User: How can a small helical binder grip a surface that mixes greasy side chains with charges and exposed backbone? The target is the bacterial ribonuclease VapC: MRLWILDTDTLSLFLHGEPNVCQRVSRVVPDELAVAIITVEEVLTGWYAEVRRARRDEQLVRAYAALQQAVEFFRFVRILPFNQDAVRRYHELRRQHRRVGTNDLRIAAIAMEHLGIVVTRNEGDFGVVEGLVTEDWSTLSE

The starting minibinder is: MSRREKIIEVILKPLARLYGIEDEEEAKELRSEIEKLADKGYDPMQIYAIANDYVMEKQRKKR

Here is the predicted structure of the unmutated complex.
Amino acid sequence: MRLWILDTDTLSLFLHGEPNVCQRVSRVVPDELAVAIITVEEVLTGWYAEVRRARRDEQLVRAYAALQQAVEFFRFVRILPFNQDAVRRYHELRRQHRRVGTNDLRIAAIAMEHLGIVVTRNEGDFGVVEGLVTEDWSTLSE
Amino acid sequence: MSRREKIIEVILKPLARLYGIEDEEEAKELRSEIEKLADKGYDPMQIYAIANDYVMEKQRKKR
């Protein structure tokens, strides 16, 4: 019934073993956890940039290994699409929130279309979006 | 490669790298824990989270 959508920063914390995020993920029913396609794009873009930045063979090998690992990992994650309904909502949000980053508004649009909760540490960007529910899993859940 | 084996590999390699697991016996122990979770039907995201906690606890005890 509930859907938690990890933003890119929170997914990174998860992959780096941050204990609070991992504990919450371990408790969530699999169908209730997802990422937006925008997060997939951001993660892959980051590793592609690392491949291009590598100056030594060992850096290049590590960068491609990380890219491959991300691709294989995303096969097992629920990924929400940026479809017609999401783009329509994004345009409404863009008109209202010109200072919020494009990718954050696209994630917000997807989340609102799914009645989902955005899991983020960035209340400043997501918190201005009326009707969007957010949670921060990097802090103790008390 | 089977789905089960793919899940195990997608989880084992990142955790071993993250925690610097180079000892073959430690890697086999971690793999065994991941296999148990996969056999119980946990989702890969859950397996990663639970196995992460297992490694963190084990690393804490070594120090």

Reply: It has to bury nonpolar surface without crowding it or stranding polar groups. All structures and binding effects here are model predictions, and experiments might show otherwise.

User: The first step gives the binder glutamate in place of Lys6, glycine in place of Ala49 and arginine in place of Lys61. What happens?

Reply: Computed binding goes down. Glu6, on helix 1, gains a salt bridge to target Arg75, while position 61 stays uninvolved. On helix 3, Ala49 nestles among the target's Cys22, Val25 and Ser26, whereas glycine only grazes Phe14 and Cys22. Losing that methyl may cost both packing and helix stability.

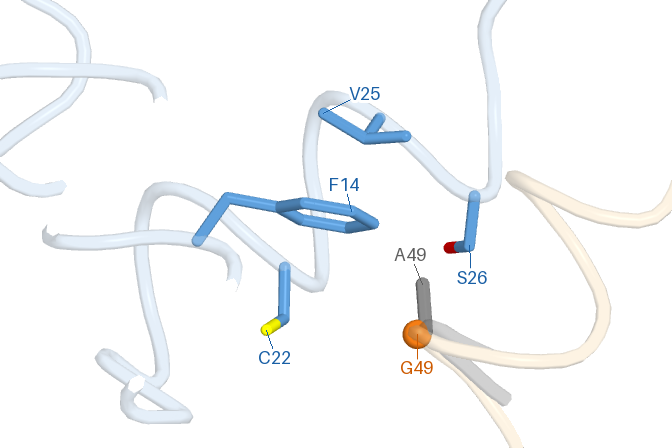
Glycine in place of Ala49 near Phe14, Cys22, Val25 and Ser26, with the old side chain gray, the new orange and target residues blue. These views use one predicted model apiece and draw its polar contacts as dashes; the text follows the consensus of the predictions, so the two can differ.

User: What about glycine in place of Tyr19, phenylalanine in place of Met45 and serine in place of Asn52?

Reply: Computed binding goes down sharply, and no reliable complex emerges. Originally, Tyr19 brushes target Gly17 and Asn52 hydrogen-bonds to its backbone. Met45, on helix 3, lies among the target's Phe14, Leu33, Phe73 and Val77, where a rigid ring may fit worse than a flexible chain.

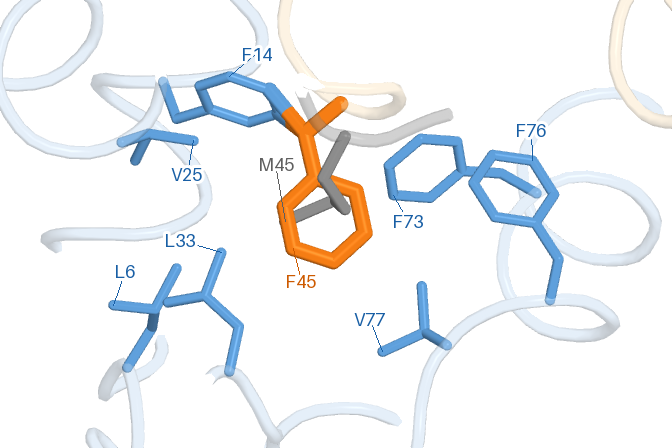
Phenylalanine in place of Met45, with target Phe14, Leu33, Phe73 and Val77.

User: And glutamine in place of Lys6, with leucine in place of Asp53?

Reply: Computed binding goes up, making this the best design so far. Asp53, on helix 3, has no lasting partner, but leucine rests against the target's Pro19, Cys22 and Gln23, plausibly burying surface that a carboxylate suits poorly. Gln6 just brushes target Arg75, and binder Asn52 loses its backbone hydrogen bond.

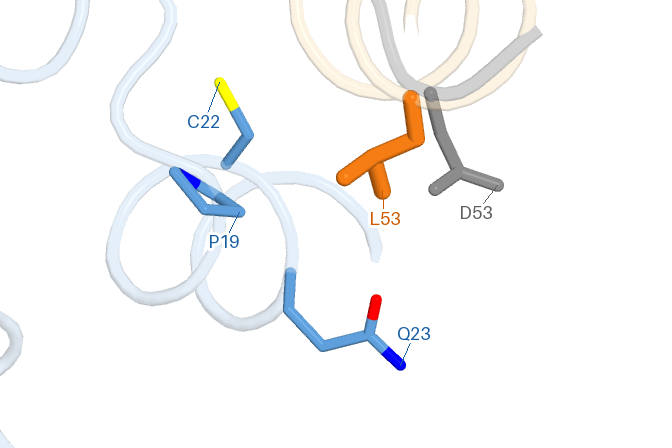
Leucine in place of Asp53, with target Pro19, Cys22 and Gln23.

User: Building on that, what about phenylalanine in place of Pro44, leucine in place of Ile50 and serine in place of Asn52?

Reply: Up goes computed binding, and all three helix 3 mutations are kept. Proline contacts only target Phe76, while phenylalanine also reaches Phe73 and Val77, probably covering this greasy patch better. Leu50 retains contact with target Ser26, whose backbone gains a hydrogen bond from binder Gln46. Ser52 hardly meets the target.

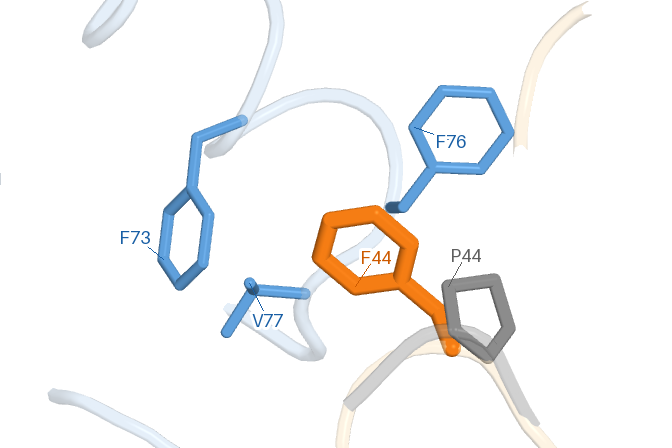
Phenylalanine in place of Pro44, with target Phe73, Phe76 and Val77.

User: Next, methionine in place of Phe44, histidine in place of Ala49 and phenylalanine in place of Leu53?

Reply: Computed binding goes far down, leaving no trustworthy arrangement. Ala49 and Leu53 both sit against target Cys22, so two rings there could force the helices apart.

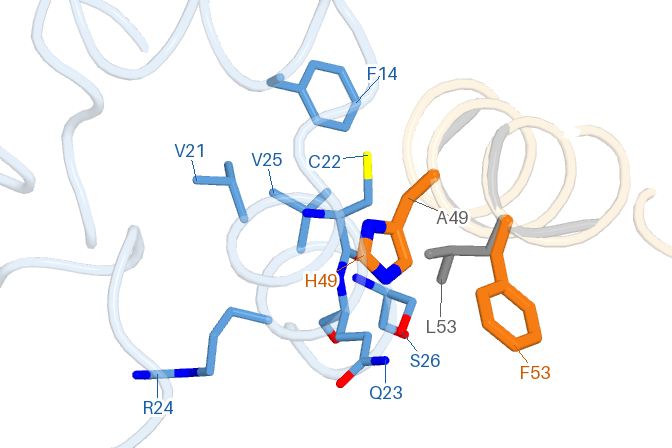
Histidine in place of Ala49 and phenylalanine in place of Leu53, overlaid on the earlier pose near target Phe14, Cys22, Gln23 and Val25.

User: What of glutamine in place of Ile7, methionine in place of Pro14 and glutamine in place of Met56?

Reply: Computed binding goes up, and this becomes the best design so far. On helix 1, Gln7 keeps the contact with target Phe76, and Met14 adds Phe73 to proline's contact with Gln69. Removing proline may also steady the helix. On helix 3, Gln56 trades packing against target Gly17 and Pro19 for a hydrogen bond to the Gly17 backbone. Their separate contributions are unknown.

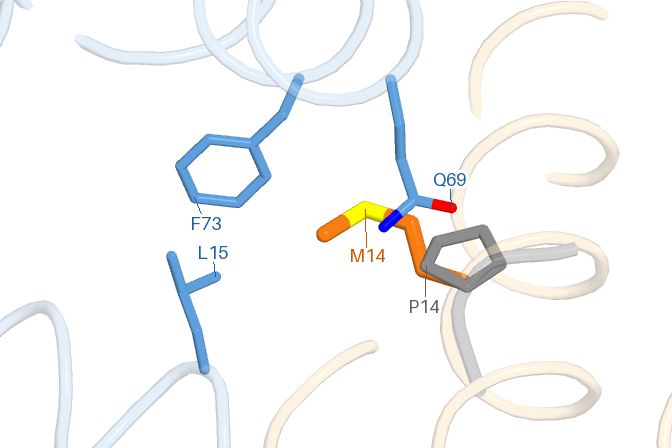
Methionine in place of Pro14, with target Leu15, Gln69 and Phe73.

User: How about glutamate in place of Arg3, isoleucine in place of Leu18 and histidine in place of Gln46?

Reply: This step takes computed binding down. Glu3 removes a like-charge pairing with target Arg75, and His46 bonds to the target backbone at Val25 and Val28 instead of Ser26 and Val28. However, Ile18 holds target His16 more loosely than leucine, and Ala49 loses target Ser26, so poorer packing may be responsible.

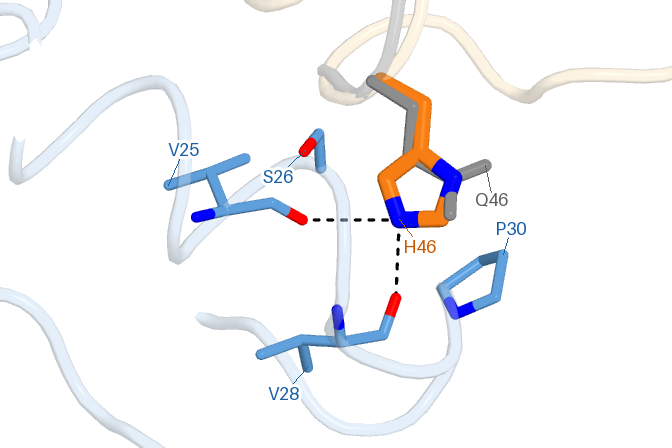
Histidine in place of Gln46, with target Val25, Ser26, Val28 and Pro30.

User: Methionine in place of Gln7 and leucine in place of Tyr42?

Reply: Computed binding holds about level, so neither is adopted. Methionine lies against target Phe76 as glutamine does. The loop's Tyr42 only skims target Ser26, so there seems little to lose when leucine makes no contact.

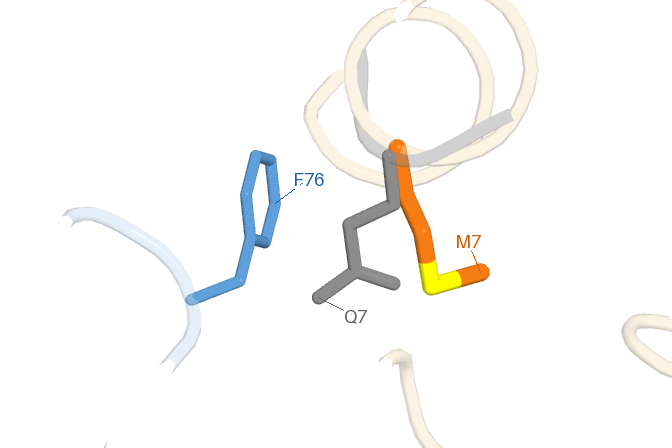
Methionine in place of Gln7, with target Phe76.

User: Isoleucine in place of Leu18, methionine in place of Tyr48 and methionine in place of Ala49?

Reply: Computed binding goes steeply down, with no dependable pose. Tyr48, on helix 3, normally touches target Phe14 and Leu15 and hydrogen-bonds to the Leu15 backbone. Methionine cannot reproduce the hydroxyl's bond, and at position 49 it probably overfills alanine's space.

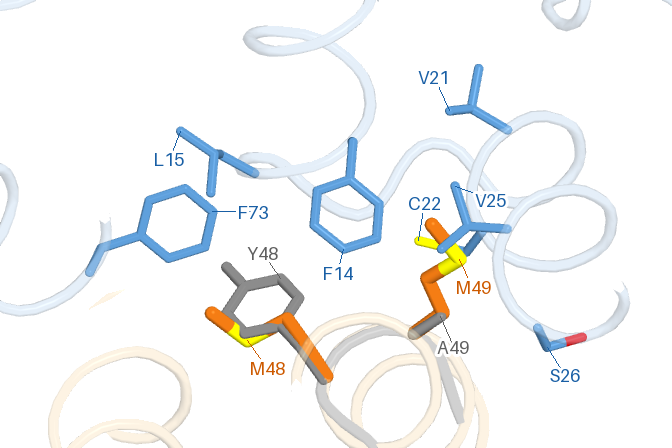
Methionine in place of both Tyr48 and Ala49, overlaid on the earlier pose near target Phe14, Leu15, Cys22 and Val25.

User: Valine in place of Tyr19, methionine in place of Phe44 and asparagine in place of Gln56?

Reply: Computed binding goes down, for reasons the contacts leave unclear. Met44 still meets target Phe73 and Phe76, and Asn56 still bonds to target Gly17. Val19 gives up only faint contacts, though Gln46 loses its bond to target Ser26.

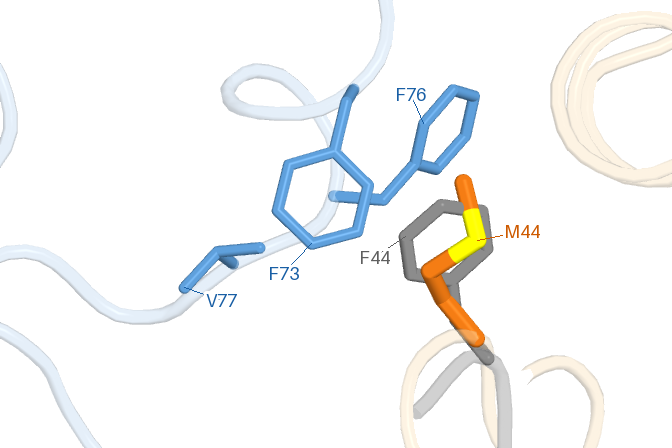
Methionine in place of Phe44, with target Phe73, Phe76 and Val77.

User: Threonine in place of Asp43 and glutamate in place of Gln46?

Reply: There is little change in computed binding. In the loop, Thr43 exchanges contact with target Pro30 for a light touch on Val29. Glutamate cannot donate glutamine's hydrogen bonds to the backbone, but it leans on the target's Ser26, Val28 and Val29, perhaps compensating.

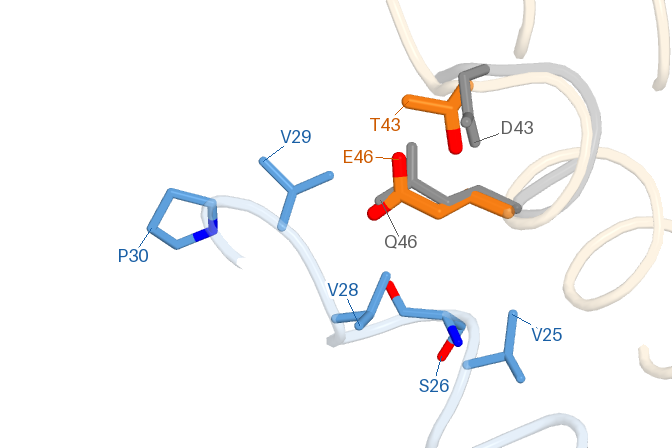
Glutamate in place of Gln46 and threonine in place of Asp43, with target Ser26, Val28, Val29 and Pro30.

User: Glutamate in place of Asp43, arginine in place of Tyr48 and glutamate in place of Ala49?

Reply: Computed binding goes down a long way, and the binder's placement becomes uncertain. Positions 48 and 49 normally face target Phe14 and its largely nonpolar neighbors, where burying charges is likely costly.

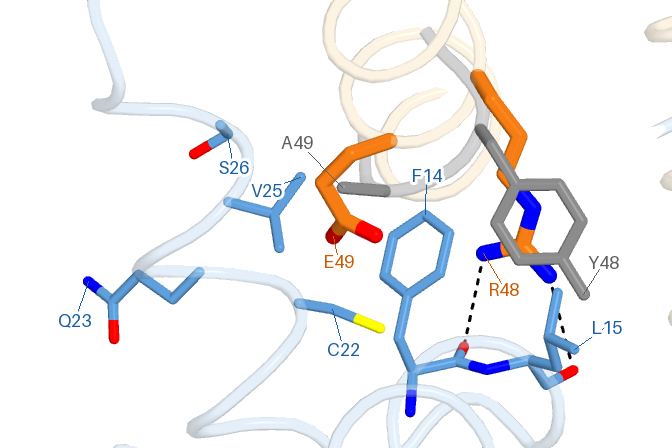
Arginine in place of Tyr48 and glutamate in place of Ala49, with target Phe14, Leu15, Cys22 and Val25.

User: Methionine in place of Gln7, proline in place of Arg17 and serine in place of Asp43?

Reply: Computed binding stays roughly where it is. Met7 and Ser43 preserve contacts with target Phe76 and Pro30, respectively. Proline drops Arg17's glancing contacts from helix 1 to the target's Arg62, Ala65, Ala66 and Gln69, which apparently matter little.

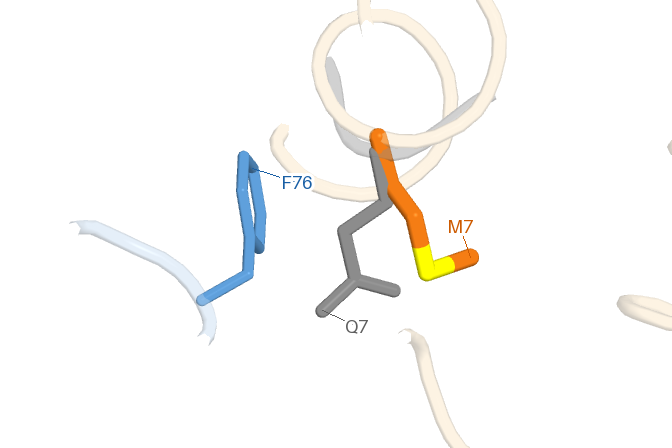
Methionine in place of Gln7, with target Phe76.

User: Isoleucine in place of Phe44, tyrosine in place of Gln46 and isoleucine in place of Leu53?

Reply: Down goes computed binding. Ile44 still covers the target's aromatic patch, but Tyr46 lacks the backbone bond to target Val28, and Ile53 misses target Pro19. Isoleucine also favors helices less than leucine, which may contribute.

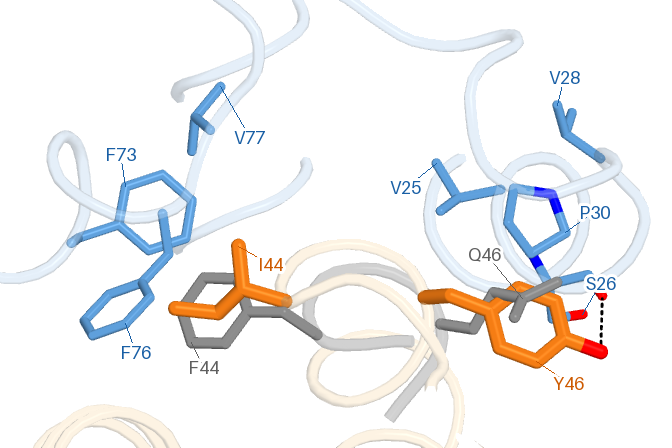
Tyrosine in place of Gln46 and isoleucine in place of Phe44, with target Ser26, Val28, Phe73 and Phe76.

User: Arginine in place of Lys13 and alanine in place of Arg17?

Reply: Computed binding is essentially unchanged. On helix 1, Lys13 only brushes target Gln69, whereas arginine forms a salt bridge with Glu72. Water may compete with that pairing. Ala17 sheds only marginal contacts.

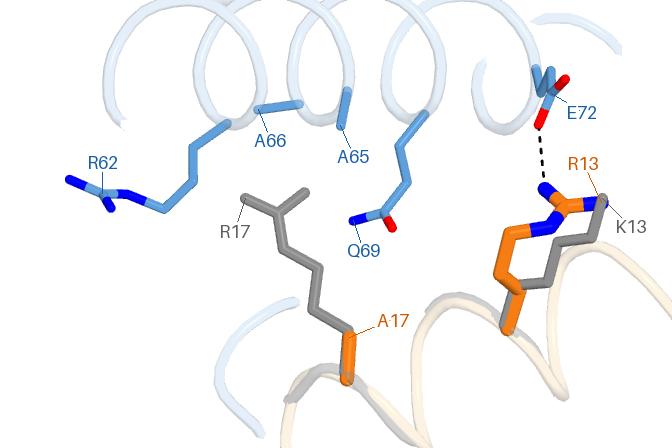
Arginine in place of Lys13 and alanine in place of Arg17, with target Arg62, Gln69 and Glu72.

User: Methionine in place of Arg17 and glutamine in place of Tyr48?

Reply: Computed binding scarcely moves. Met17 skims target Gln69. Gln48 loses the bond to target Leu15 but lies against Phe14 and Phe73. Tyrosine thus seems replaceable, casting more suspicion on position 49 in the steps that change both.

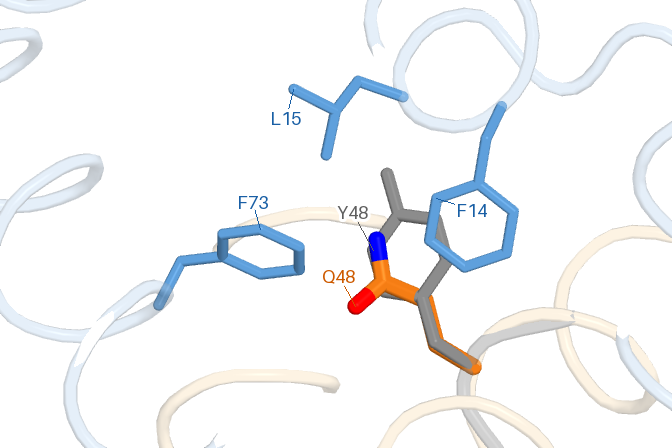
Glutamine in place of Tyr48, with target Phe14, Leu15 and Phe73.

User: Which design comes out best, and what does this target want?

Reply: The sixth step's design, whose computed binding is far above the start's, has this sequence: MSRREQQIEVILKMLARLYGIEDEEEAKELRSEIEKLADKGYDFMQIYALASLYVQEKQRKKR

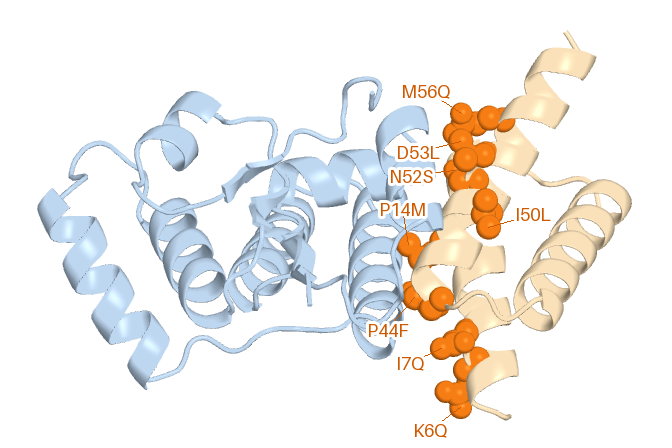
The final complex, with the target pale blue, the binder pale orange and side chains differing from the start as orange spheres.

It carries Gln6, Gln7, Met14, Phe44, Leu50, Ser52, Leu53 and Gln56. Since mutations come in groups, individual credit remains an inference.

The predictions favor nonpolar packing, mainly from helix 3: binder Phe44 and Met45 against the target's Phe73 and surrounding greasy residues, Leu53 over target Pro19 and Cys22, and Met14 joining from helix 1. They favor a small alanine at binder position 49, as every step replacing it lowers computed binding. Binder Gln46 and Gln56 suit the target's exposed backbone, although glutamate at 46 is tolerated. Binder positions 7, 17 and 43 accept variety, and added salt bridges bring no evident gain. The likeliest things to avoid are bulk, charge or glycine at 49 and a rigid ring at 45.